# Tuning a nanobody against a DUF4926 protein

The target is a DUF4926 domain-containing protein from Cyanobacteriota.

Target sequence: MSQIKEYDVVALTENVQAIHKETGQPILLQRGQVGTVVMVFDREAFLIDFSDSKGTTYAMETLPASKLMHLIYEPTEYAK

Starting nanobody, numbered sequentially along the chain: EVQLVESGGGVVQPGGSLRLSCAASGFTIRFATMYWYRQAAGIERELIASIYPNGDTSYVDSVKGRFTISRDNSENTMYLQMNSLRAEDTGLYYCAAKTDVFGPDGSVDVLVYWGQGTLVTVSS

Here is the predicted structure of the unmutated complex.
């Protein structure tokens, strides 16, 4: 249930200092900021793509599982 | 221990080219986001190029089309190819890496490491 995998949607569990992908300037990503897993590393770390509402990536950061919450859109078990 | 060592800086005429290297030890760059920064005299250090573990790259406008960041995971080395150099490109060039570190208690952290810098001088 809690295993984060490629293409999962996640939220930050704490604030994270990041670098804006287009401007190169420091930005603060906030607890609750939503991103998508684009790579999984074997040490419980993940590359997260943070995109705006138009699908444009504004940050891409490597983050440990301890700073991520897997977001579940649909039920993982269905009534039988 | 983690080290990043830049090399390839030097003196070059405007319009010339240089290739910088950033050799990493103590960690694999395969999983790291790697960066080039530069610092001109009297100016704060600025990010100029990034390369992400998935191969995506980013450049600031002032270097787009002239600079190319790349990585060779088998040599654990990142590069910056600088073409069409201008006087305003003069400065100290630093590499940086953002990577995972596992602590002695089994904890996971993501840390940023810096090189010492290599000097690029573009002069007529």

Every structure and binding outcome here is computed, and none has been measured.

## The CDR1 and CDR2 loops

Upon F31->W in the binder's CDR1, the complex is predicted to form about as readily as before. F31 rests against target F41, and the larger tryptophan keeps that contact while also reaching target M39. The added reach brings no clear benefit, so the starting design remains the current lead.

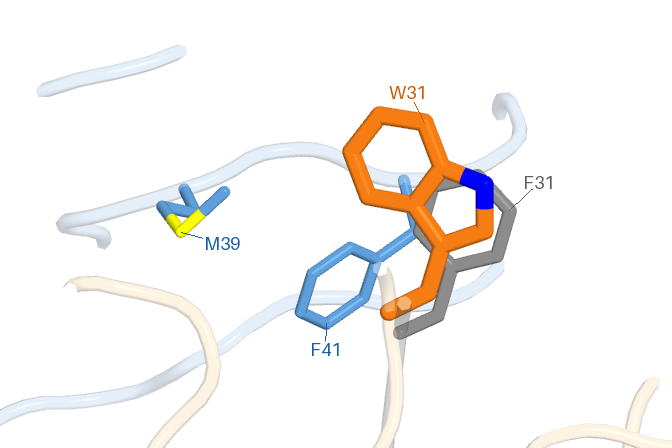
F31->W beside target M39 and F41, with the old side chain in gray, the new one in orange and target residues in blue. Only one of the repeated predictions is pictured each time, with dashes for its possible hydrogen bonds; the discussion ignores those that don't recur across predictions.

Due to N54->Y in CDR2, the modelled interaction is severely undermined. The small asparagine sits against target M39 and L47, whereas the tyrosine mutant cannot be placed on the target with confidence. A large, rigid ring may be too much for this spot.

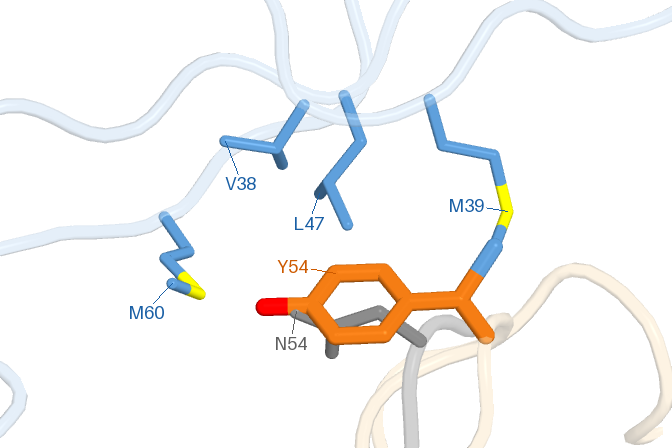
N54->Y with target V38, M39, L47 and M60.

When you put P53->V into CDR2, predicted affinity falls. Proline nestles against a hydrophobic patch made of target M39, F41 and L47, while valine touches only F41. Valine is nonpolar too, so proline's compact ring or its restraint on the backbone probably matters.

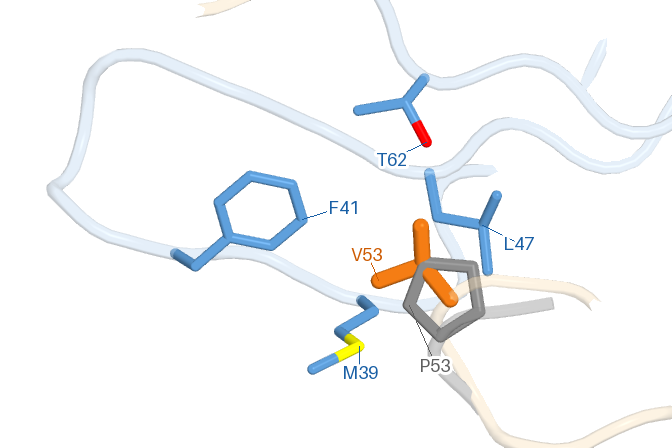
P53->V with target M39, F41, L47 and T62.

Upon F31->Y, the complex is predicted to form more readily. The ring still lies against target F41, and the residue now hydrogen-bonds to target D42 and, through its backbone, to target T62. Tyrosine's hydroxyl seems well suited to a place where an aromatic residue borders an acidic one. This mutant becomes the current lead.

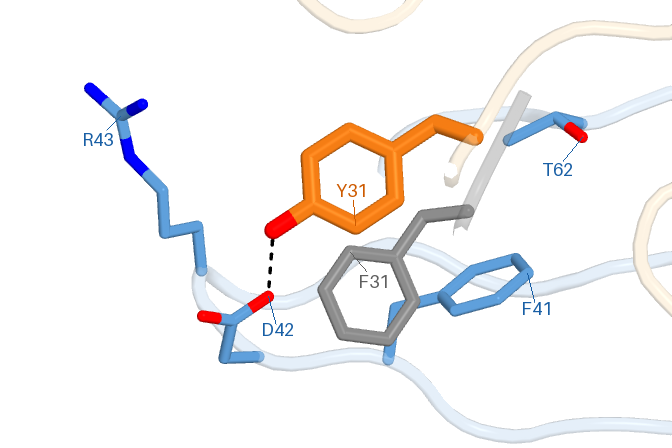
F31->Y with target F41, D42, R43 and T62.

Due to Y52->G in CDR2, the computed interaction is greatly weakened. Y52 lies against target K21 and M60, whose long side chains offer a ring plenty of nonpolar surface. Glycine removes that packing and may loosen the loop, and no reliable binding arrangement emerges.

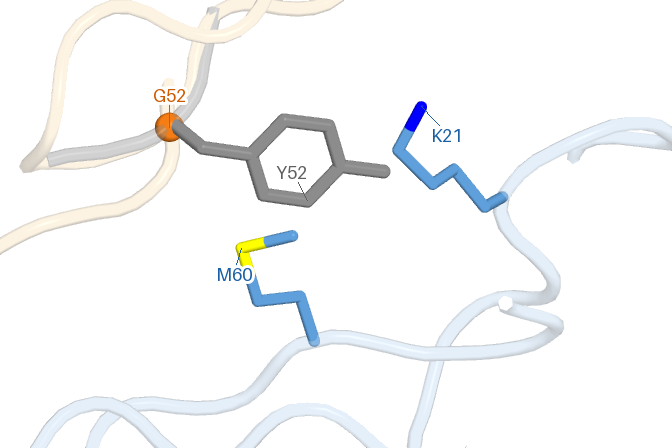
Y52->G laid onto the earlier design's pose, with target K21 and M60.

When you put N54->L into the binder, predicted affinity holds. In the current lead N54 touches target L47, while leucine meets target V38 and M39 and the binder shifts. Binder P53 gains target M39, and binder V110 gains target T62 and L63. However, binder Y31 loses its hydrogen bonds, as does binder K98 to the backbone of target Q17. The trade appears even, and N54 stays.

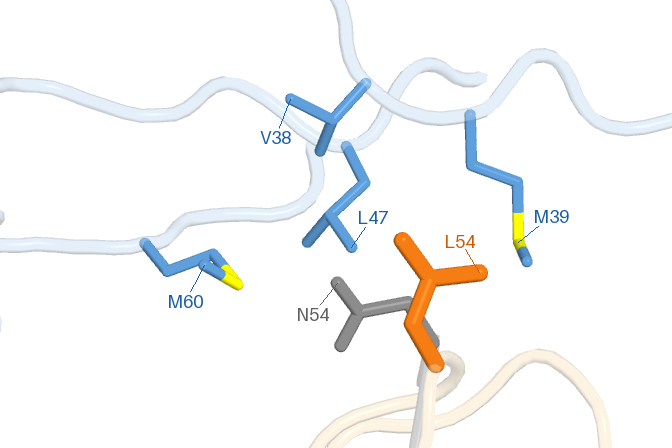
N54->L with target V38, M39, L47 and M60.

## CDR3 and CDR2 along the target's strands

Upon K98->E in CDR3, the complex is expected to form less readily. The lysine lies along target A18, I19 and E61, forms a salt bridge with E61 and hydrogen-bonds to the backbone of target Q17. Glutamate puts a negative charge beside E61, probably turning attraction into repulsion.

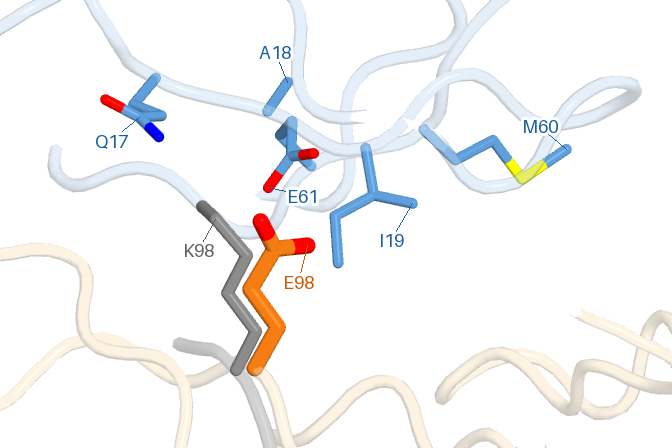
K98->E with target Q17, A18, I19 and E61.

With D100->E in CDR3, the modelled interaction is about as strong as before. Aspartate forms a salt bridge with target K67, whereas glutamate only grazes target F41 and A45 as the binder shifts. Binder P53 picks up target M39, but hydrogen bonds from binder Y31 to target T62 and from binder K98 to target Q17 disappear. The mutation is not kept.

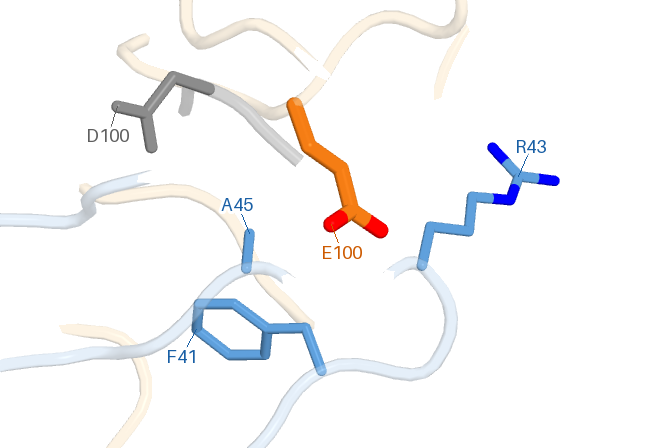
D100->E with target F41, R43 and A45, the old binder laid onto the new pose.

When you put Y52->D into the binder, predicted affinity falls sharply. Tyrosine's packing against target K21 and M60 gives way to an uncertain placement of the whole binder. Aspartate could in principle pair with the lysine, but a negative charge apparently cannot replace the ring.

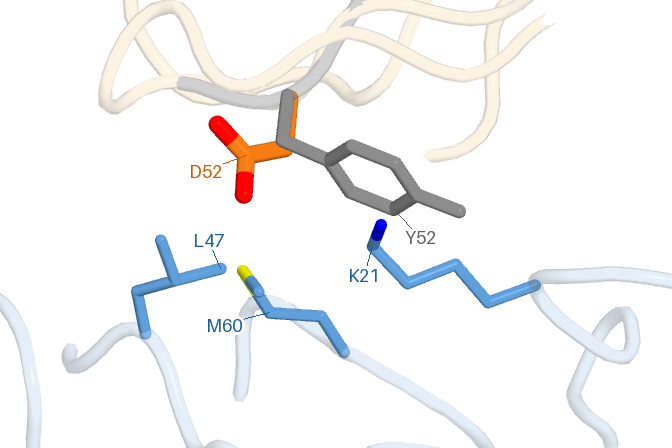
Y52->D laid onto the earlier design's pose, with target K21, L47 and M60.

Upon F102->Y in CDR3, the complex is predicted to form about as readily. Phenylalanine only brushes target R43, and tyrosine settles against it more fully. That closer contact makes no clear difference, so the current lead keeps F102.

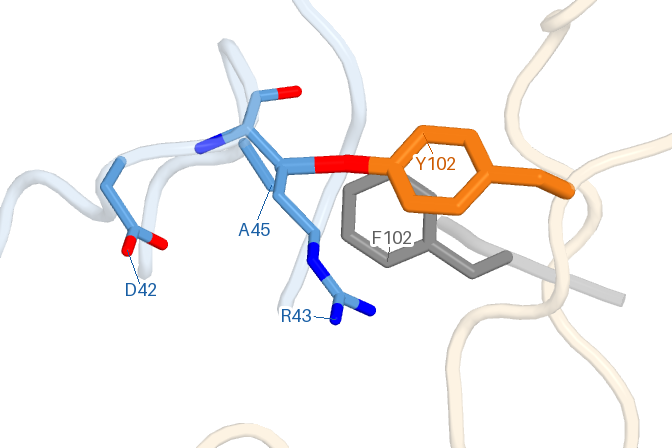
F102->Y with target D42, R43 and A45.

Due to P53->Y, the computed interaction is badly undermined. In the current lead, proline fits against target F41 and L47, while the mutant has no dependable position on the target. Like valine, tyrosine gives up proline's backbone restraint, and its bulk may also crowd the patch.

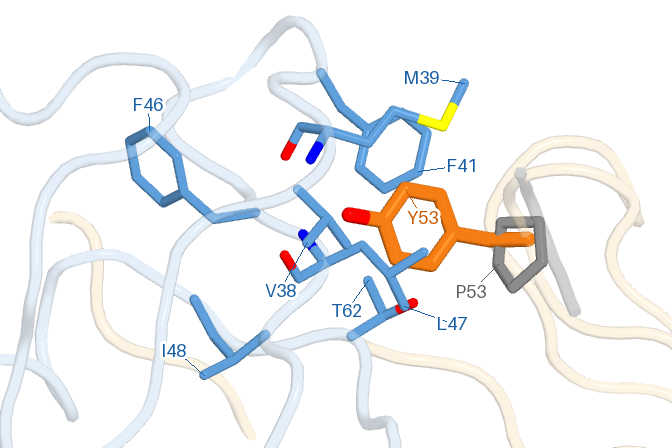
P53->Y laid onto the earlier design's pose, with target residues including M39, F41 and L47.

When you put K98->I into the binder, expected affinity falls. Isoleucine preserves the packing against target A18, I19 and E61, but loses the salt bridge and the hydrogen bond to target Q17. Binder S58 also loses its hydrogen bond to target K21. New contacts from binder Y37, V108 and V110 to target G24, K67 and V16, respectively, do not compensate. Together with the glutamate mutant, this suggests that lysine's charged tip matters.

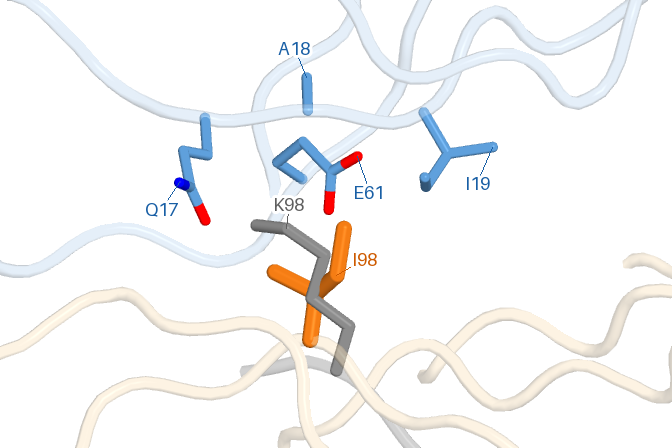
K98->I with target Q17, A18, I19 and E61.

Upon Y52->R, the complex is predicted to form far less readily. Arginine would bring a positive charge to where tyrosine meets target K21 and M60, and no convincing bound structure results. Since glycine and aspartate also fare badly, loss of the aromatic ring is the simplest shared explanation.

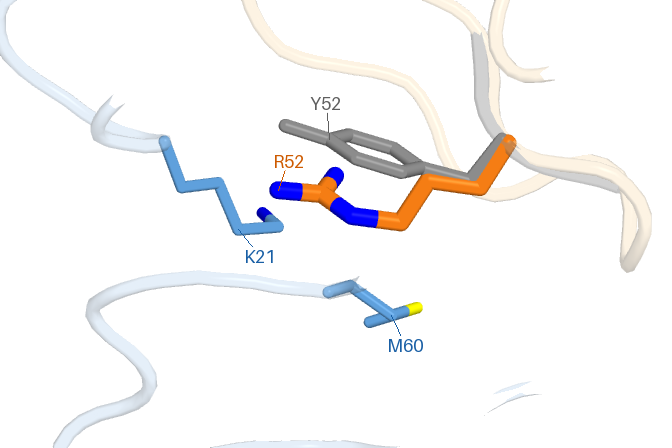
Y52->R laid onto the earlier design's pose, with target K21 and M60.

## CDR1 and CDR3 around target F41

Due to I29->F in CDR1, the modelled interaction is reinforced. Neither side chain touches the target consistently, although nearby binder Y31 gains a contact with target A45. Direct contacts do not explain the result, which may reflect a change in how the loop sits. This mutant, which also carries Y31, becomes the current lead.

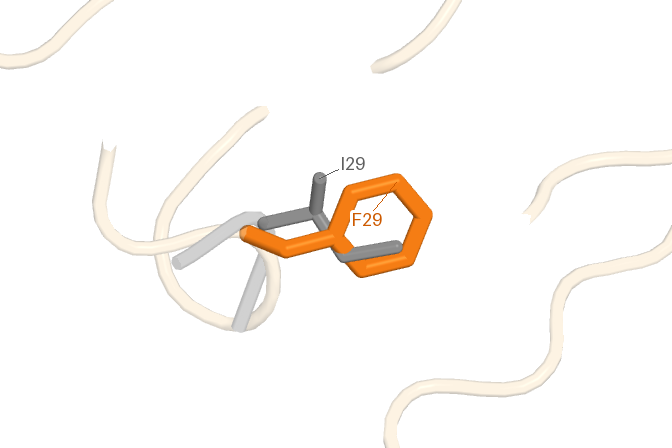
I29->F, with no target residue close enough to be drawn.

When you put Y31->F into this binder, restoring the starting residue, predicted affinity falls. Phenylalanine keeps the packing against target F41 and A45 and the backbone hydrogen bond to target T62, but loses the hydrogen bonds to target D42 and E44. That points to the hydroxyl as the source of tyrosine's advantage.

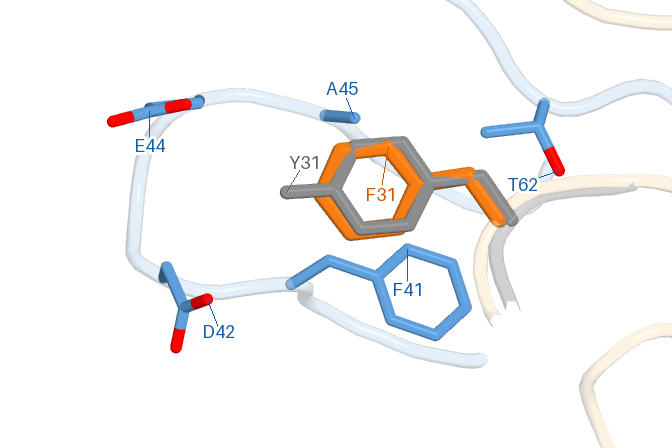
Y31->F with target F41, D42, E44, A45 and T62.

Upon Y31->L, the complex is expected to form less readily. Leucine still touches target F41 and keeps the backbone bond to target T62, but gives up target A45 and the hydrogen bonds to target D42 and E44. A purely nonpolar side chain again seems to leave the acidic residues without a partner, and Y31 stays.

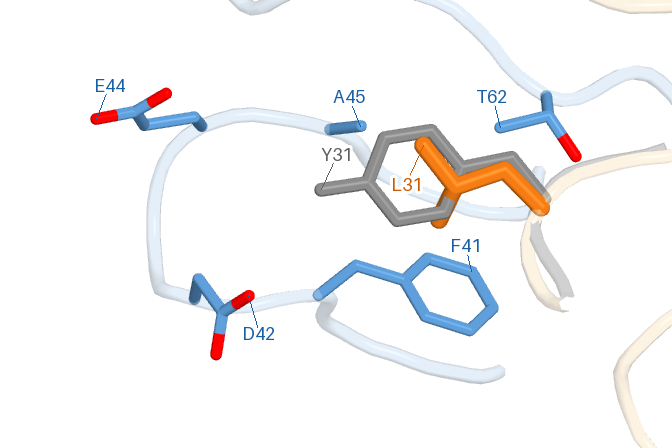
Y31->L with target F41, D42, E44, A45 and T62.

Due to D100->P, the predicted interaction is reinforced. In the current lead D100 has no lasting contact with the target, whereas proline tucks against target F41, A45 and T62. The binder shifts: its Y31 leans on target D42, its P53 reaches target M39, and the backbone of its T57 hydrogen-bonds to target K21. In exchange, binder R30 loses a salt bridge with target D42, and Y31 lets go of target A45 and T62. A compact nonpolar ring probably suits this surface better than aspartate or glutamate, and may also stiffen CDR3. The mutation is kept.

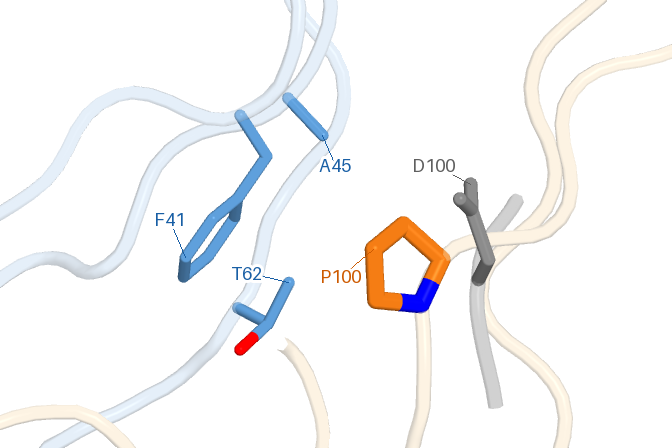
D100->P with target F41, A45 and T62, the old binder laid onto the new pose.

## The whole interface

The best design overall carries I29->F/F31->Y/D100->P. It is predicted to bind far better than the start, with a confidently modelled interface.

Final sequence: EVQLVESGGGVVQPGGSLRLSCAASGFTFRYATMYWYRQAAGIERELIASIYPNGDTSYVDSVKGRFTISRDNSENTMYLQMNSLRAEDTGLYYCAAKTPVFGPDGSVDVLVYWGQGTLVTVSS

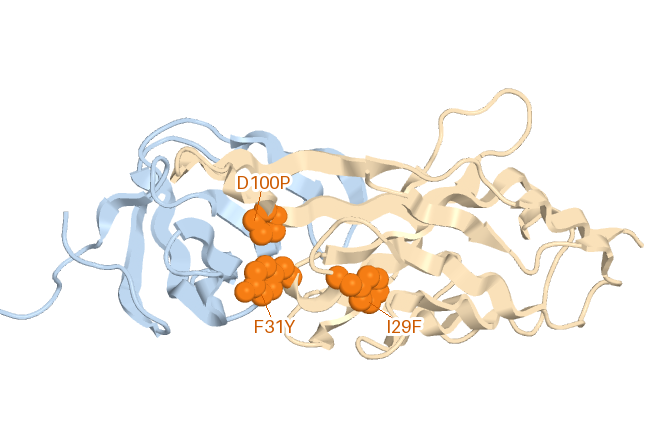
The final complex, with the target in pale blue, the binder in pale orange and side chains that differ from the start as orange spheres.

The predictions favor a binder that fits closely around the target's hydrophobic strand surface at M39, F41, A45 and L47. Proline is the preferred residue among those tried at binder positions 53 and 100. At position 31 they favor tyrosine, with a ring for target F41 and a hydroxyl for target D42. Phenylalanine at binder position 29 appears to help indirectly.

Elsewhere, they favor an aromatic tyrosine at binder position 52, against target K21 and M60, and a positively charged lysine at 98, opposite target E61. Binder Y35, T57 and S58 add contacts around target I19 and K21, though their importance is untested. There is some freedom at binder position 54, which accepts asparagine or leucine, and at 102, which accepts phenylalanine or tyrosine.

On the binder, the predictions argue most strongly against removing the ring at 52 or putting a bulky tyrosine at 53 or 54. They also disfavor valine at 53, an acidic or purely nonpolar residue at 98, and giving up the hydroxyl at 31.